Client: My target is an RNA polymerase sigma-70 ECF-like HTH domain-containing protein: MLTRKQLESVYAIRRRIERDEAELKELEEDLPYDVKALSLSLNPSHSNFPRGIDGALASYIDKKDRYRQRILDRRRYLIGLLEEIDRFIASLEDPREQEIVELRCKECLTFEEIAYTMRYSRRTITRTYYDVLRRNGLE

My starting nanobody is: QVQLVESGGGLVQPGGSLRLSCAASRSLSSDYVMGWYRQAPGKERESVASHFGKDFTAYADSVKGRFTISRDNAKNTVYLQMNSLKPEDTAVYYCTTIDIRSLAQSWGQGTQVTVSS

Co-folded model of the target and the binder:
Amino acid sequence: MLTRKQLESVYAIRRRIERDEAELKELEEDLPYDVKALSLSLNPSHSNFPRGIDGALASYIDKKDRYRQRILDRRRYLIGLLEEIDRFIASLEDPREQEIVELRCKECLTFEEIAYTMRYSRRTITRTYYDVLRRNGLE
Amino acid sequence: QVQLVESGGGLVQPGGSLRLSCAASRSLSSDYVMGWYRQAPGKERESVASHFGKDFTAYADSVKGRFTISRDNAKNTVYLQMNSLKPEDTAVYYCTTIDIRSLAQSWGQGTQVTVSS
Repeated sequence: MLTRKQLESVYAIRRRIERDEAELKELEEDLPYDVKALSLSLNPSHSNFPRGIDGALASYIDKKDRYRQRILDRRRYLIGLLEEIDRFIASLEDPREQEIVELRCKECLTFEEIAYTMRYSRRTITRTYYDVLRRNGLE
Repeated sequence: QVQLVESGGGLVQPGGSLRLSCAASRSLSSDYVMGWYRQAPGKERESVASHFGKDFTAYADSVKGRFTISRDNAKNTVYLQMNSLKPEDTAVYYCTTIDIRSLAQSWGQGTQVTVSS
């Protein structure tokens, strides 16, 4: 069942993905070609290379693979979370409440941005949002 | 071909420090893995440290925390800072490079490091 922490976590998860993507991009700027294919050809058991010379290259590849895997795992979690949030939004009867929750939790707008978008006061948006959470046991 | 010249070896007491240098005959881009190997009498040559890209390094377990590999691209030089030296570090130290595009490799002539009291 969806929790309040999960409902309000989309922004943080997206930021973590963006941070990891920026780090991965920085790593790839050092090498403009496919280093993984080259790593396979540098395997010490299949080459005349002295054992261990590829350790620094292997460290680079391991770091890239760790960032890639973490991004994939977080994307999978985020997709499932957004589906749960969609089901929660669909359970609300009031279209105004549906739009406030969608803009807040999926689009990650501030209450001021939502108020501007929907042409309500910030106070009305804030009150409506927290009343939805309270009514549904998400506090 | 890349030519490599090592320097900085010598005789040092246990606990002492040495800095090895390996000057390359031409500019080395990020396409080179640079490494240090050593060979003690009666033993097989073993990897000590390697450097790739901006800051990726690897070290043999026996030297971790005591040795540091670094690279000065302006001087086409890689360094091995060896601290807290022990008698078992006594060996001929070799610099090597591998061009990861062509797989061509080059070796230096070696420099003797002797750690004894």

Where do they meet?

Consultant: At a largely helical site with an adjoining loop. The binder's CDR2 sets F52 and F56 against target residues including L27, L31 and Y60. Its framework Y37 hydrogen-bonds to the target backbone at P50, R51 and I53, while CDR3 covers target Y33, L38, L42 and F49. Numbering is sequential along each chain, not an antibody scheme. All structures and binding effects here are predictions, not experimental findings.

Client: With that as the working design, what is expected of F56L+I100A+L103I?

Consultant: Binding is likely impaired. The original side chains touch target Y60, L38 and F49, among others. Shrinking two may cost hydrophobic contact, but the variant cannot be placed reliably.

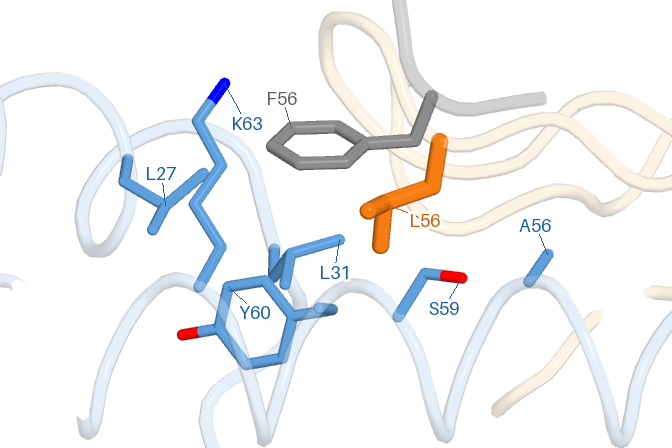
F56L near target L27, Y60 and K63, with the old side chain gray, the new one orange and target residues blue. These views use one predicted model apiece and draw its polar contacts as dashes; only those that persist from model to model count as bonds in the text.

Client: Is S50M+K54R+L103I likely to make the binder stickier?

Consultant: No, likely less sticky. Binder S50 hydrogen-bonds to the backbone of target A56, and methionine has no hydroxyl to offer. That may matter, though with three substitutions and no dependable pose the cause stays open.

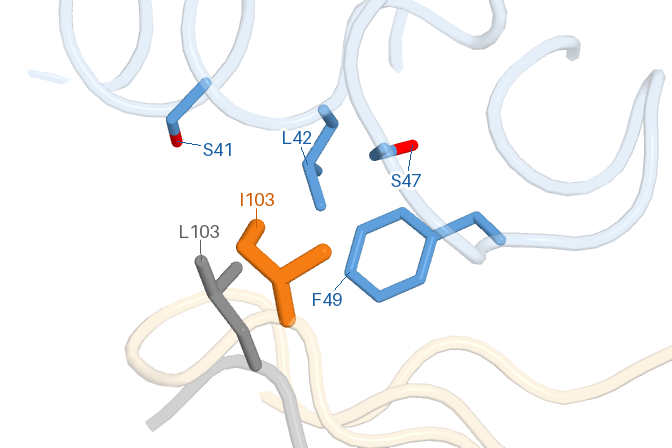
L103I overlaid on the earlier pose, near target L42 and F49.

Client: Will the target be bound less tightly after S30D+D31Y+A58V?

Consultant: Yes, less tightly, by prediction. Binder S30 bonds to the backbone of target D30, so an aspartate might meet charge repulsion, while valine could crowd target G55. The new geometry is uncertain.

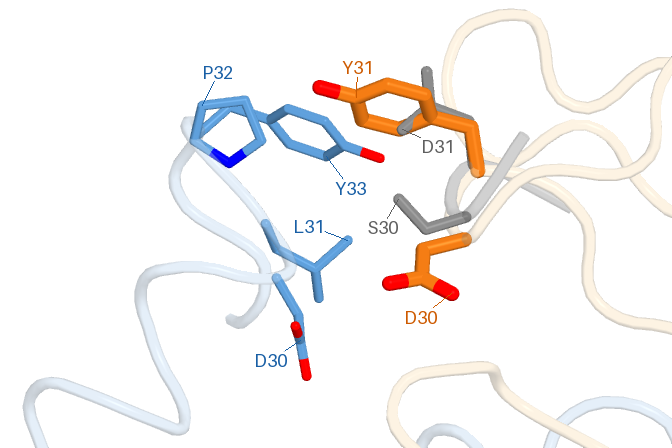
D31Y and S30D overlaid on the earlier pose, near target D30, L31 and Y33.

Client: How does M34K+I98R+I100V compare with the working design?

Consultant: Likely comparable, so it is not kept. Binder residue 98 trades packing against target F49 and I53 for a salt bridge with D54. The binder's V100 reaches target L57 as well as L38, and residue 34 still only grazes target I53. Framework contacts shift too, and gains may offset losses.

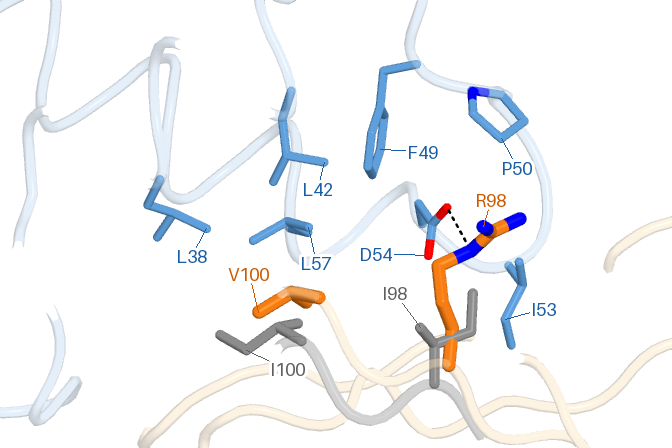
I100V and I98R among target L38, F49, I53, D54 and L57.

Client: Is I100L likely to make it stickier?

Consultant: Yes, likely stickier, and this becomes the working design. This CDR3 side chain moves its contact from target L38 to L57. Leucine is the same size as isoleucine but branches farther from the backbone, which may fit these helical leucines better.

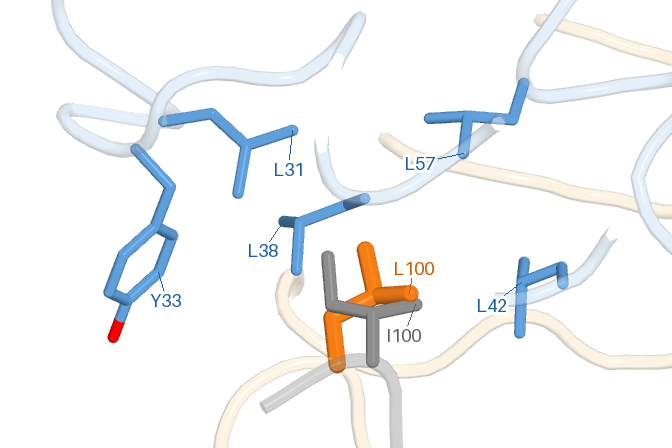
I100L near target L38, L42 and L57.

Client: Does F56A loosen the hold?

Consultant: Yes, predicted binding is far weaker, with no reliable pose. The binder's ring lies against target L27, S59, Y60 and K63, a surface that alanine's methyl group presumably cannot cover.

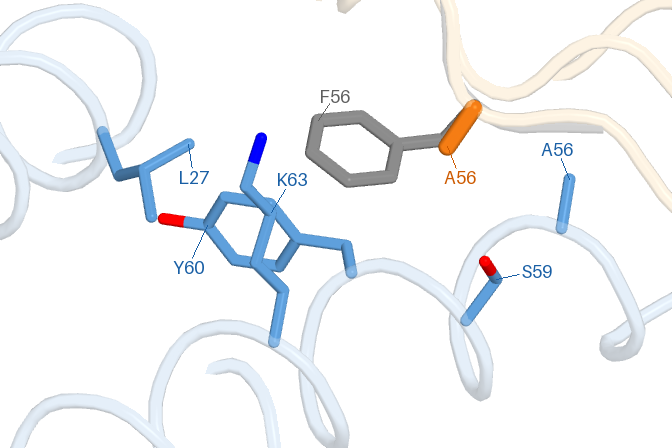
F56A overlaid on the earlier pose, near target L27, S59, Y60 and K63.

Client: What is the outlook for D31F+K54R?

Consultant: Likely greatly impaired. In the working design, binder D31 touches and hydrogen-bonds to target Y33, while binder K54 has no steady partner. Phenylalanine cannot keep that bond, a plausible cost, though the variant's placement is unresolved.

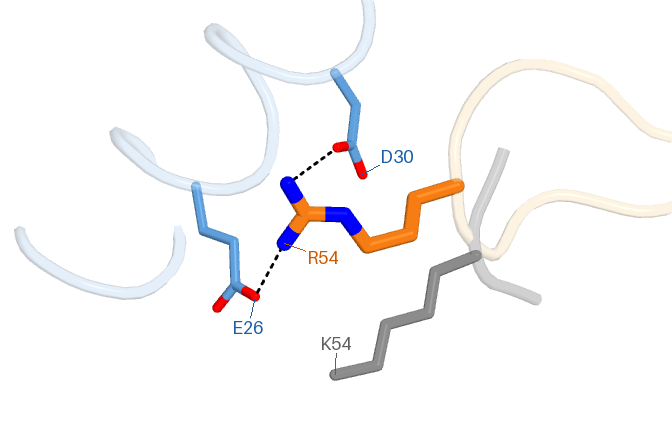
K54R near target E26 and D30.

Client: Would S50T make it stickier?

Consultant: No, likely far less sticky. Threonine retains a hydroxyl like the one serine offers the backbone of target A56, yet no convincing pose emerges in this design. The contacts do not explain so large a loss.

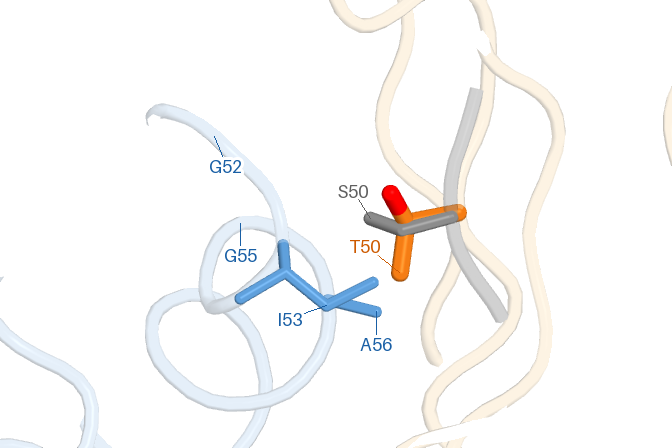
S50T overlaid on the earlier pose, near target I53 and A56.

Client: Is the target held less tightly after S50Y+Q105D?

Consultant: Yes, far less tightly in the prediction. Tyrosine may be too bulky to preserve the bond to target A56, and aspartate puts a charge where binder Q105 rests on target F49. Without a trustworthy pose, both remain inferences.

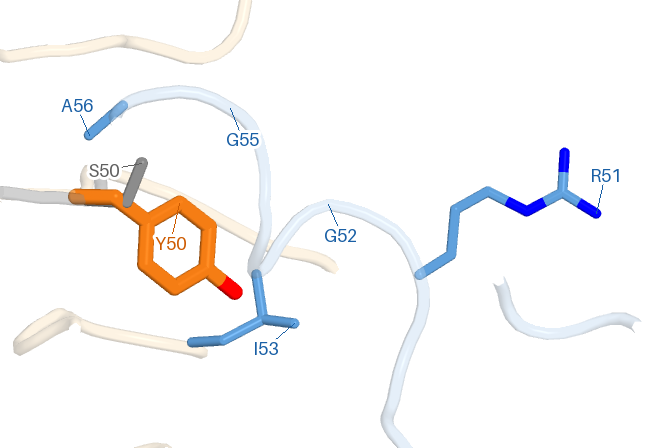
S50Y overlaid on the earlier pose, near target G52, I53 and A56.

Client: What should I expect from F52V+A58S?

Consultant: Likely improved binding, and both join the working design. Binder V52 keeps target L31, A56 and L57 but gives up Y60, while binder S58 stays against target G55. Elsewhere, the backbone of binder K54 gains a hydrogen bond to target D30, and two packing contacts lapse. CDR2 may settle more comfortably, but neither substitution can be credited alone.

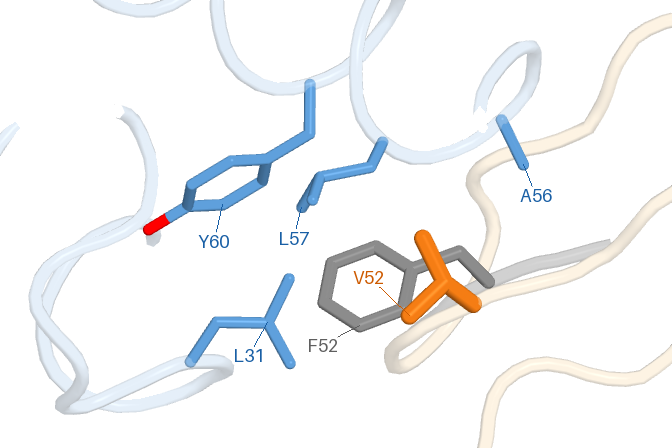
F52V among target L31, A56, L57 and Y60.

Client: Is D31F+I98V+R101D likely to be stickier?

Consultant: No, likely much less sticky, with no clear placement. Binder D31 and R101 both engage target Y33, and binder I98 nestles against target L42, F49 and I53. The substitutions may weaken both patches at once.

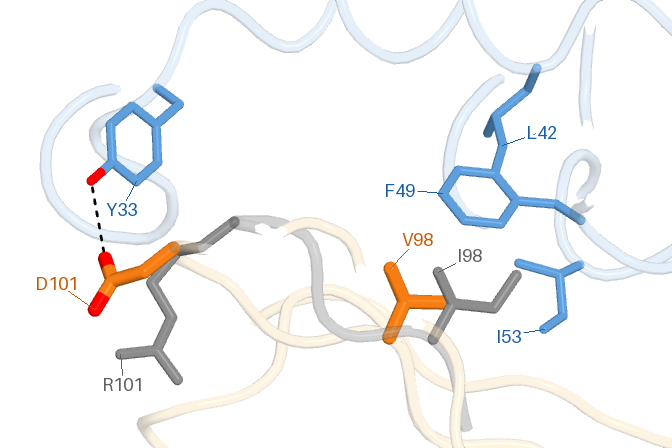
I98V and R101D near target Y33, L42, F49 and I53.

Client: Will D31E+S58G+L103P loosen binding?

Consultant: Yes, looser binding is expected. Binder E31 touches target Y33 without the earlier hydrogen bond, and binder G58 only skims target G55 and A56. The proline gains contact with target F49, but this and other new packing apparently do not compensate.

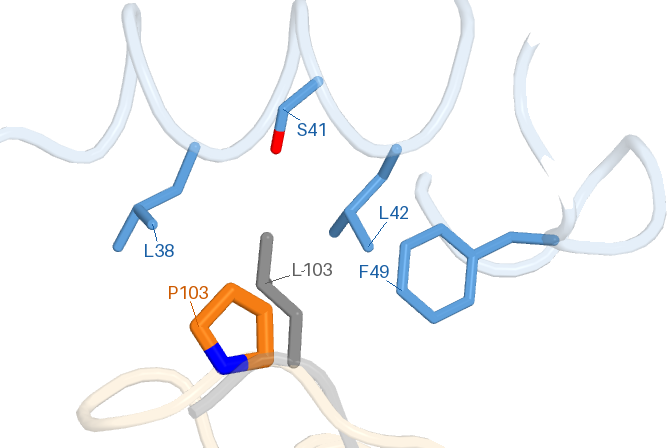
L103P near target L38, L42 and F49.

Client: How should S30L+S58D+I98N fare?

Consultant: Binding is likely severely impaired, and the pose is uncertain. Asparagine brings a polar amide to the greasy patch of target L42, F49 and I53, while aspartate brings a charge against target G55. Either could be costly to bury. Binder S30 makes only glancing contact beforehand.

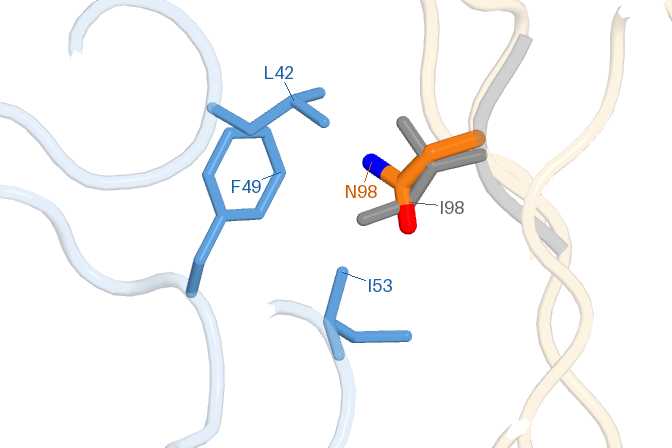
I98N beside target L42, F49 and I53.

Client: Does G53M+K54E make it stickier?

Consultant: No, likely far less sticky. Where glycine hardly reaches the target, methionine meets its D30, L31 and Y60. However, binder residue 54 loses its backbone bond to target D30, perhaps because the two acids repel or because methionine displaces the loop.

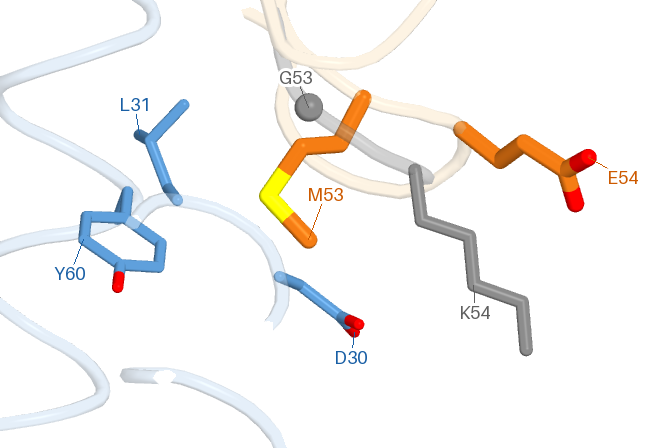
G53M and K54E near target D30, L31 and Y60.

Client: Is the target bound less tightly after D31G+G53V+L103I?

Consultant: Yes, less tightly, as modelled. Valine adds packing against target D30, L31 and Y60, and isoleucine against target F49. But the hydrogen bond to target Y33 disappears, and binder K54 swaps its backbone bond to target D30 for a salt bridge. Those hydrogen bonds may be worth more than the added contact.

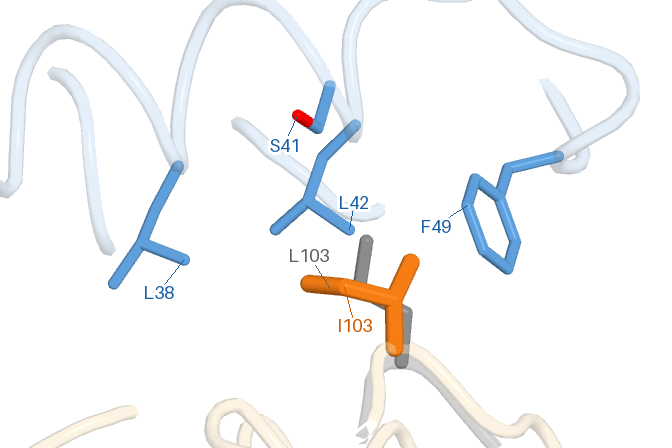
L103I near target L38, L42 and F49.

Client: What is the expected outcome of V33I+S50T+K54R?

Consultant: Likely improved, so all three enter the working design. Binder I33 stays on target I53, which binder T50 now also touches while keeping the bond to target A56. Binder R54 retains the backbone bond to target D30 and adds packing there. S50T alone was very unfavorable earlier, so its effect seems to depend on its neighbors, which now also include V52 and S58.

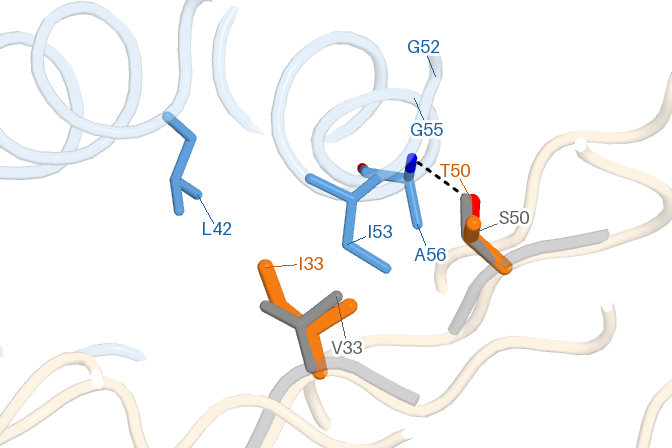
S50T and V33I near target I53 and A56.

Client: Is S30W likely to add stickiness?

Consultant: No, it is likely far less sticky. Binder S30 hydrogen-bonds to the backbone of target D30. Tryptophan removes the hydroxyl and may be too large for the spot, though there is no firm pose to confirm that.

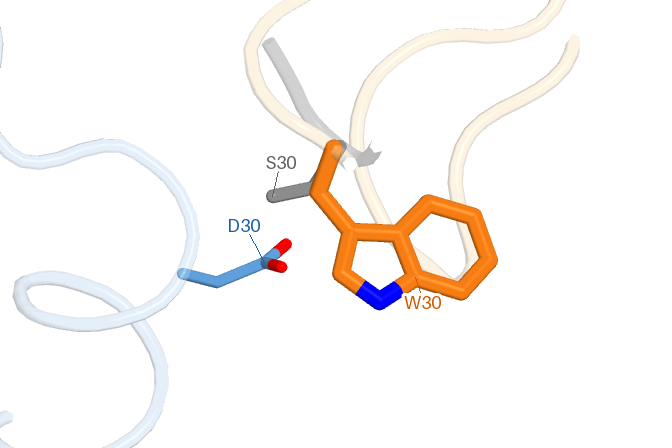
S30W beside target D30.

Client: Which design comes out best overall?

Consultant: The one carrying V33I+S50T+F52V+K54R+A58S+I100L. It is predicted to bind far better than the start, with moderate confidence in its interface. Its sequence is: QVQLVESGGGLVQPGGSLRLSCAASRSLSSDYIMGWYRQAPGKERESVATHVGRDFTSYADSVKGRFTISRDNAKNTVYLQMNSLKPEDTAVYYCTTIDLRSLAQSWGQGTQVTVSS

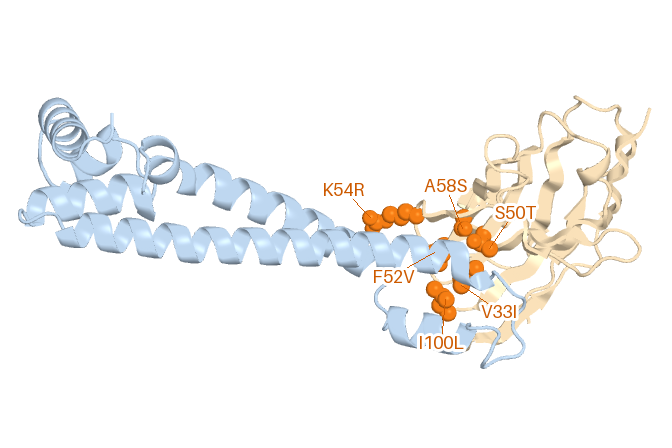
The final complex, with the target pale blue, the binder pale orange and side chains that differ from the start as orange spheres.

Client: So what does this target want from a binder?

Consultant: The predictions favor hydrophobic cover in two places. One is the binder's aromatic F56 against target L27 and Y60, with the smaller V52 nearby. The other surrounds target I53 and F49, served by binder I33, T50 and I98. At binder position 100 they prefer leucine, which ends up against target Y33 and L38.

They also favor keeping hydrogen bonds from binder S30 and the backbone of residue 54 to target D30, from binder D31 to target Y33, and from a small hydroxyl residue at binder 50 to target A56. The binder's framework Y37 and W107 hold the target loop around P50, though neither is varied.

They disfavor shrinking binder F56 or putting bulk at 30. Designs with large residues at binder 50 or 53, acids at 54 or 58, or replacements for D31 also fare worse, although always with other substitutions present. Extra contact alone is a poor guide, and even serine versus threonine needs judging alongside its neighbors.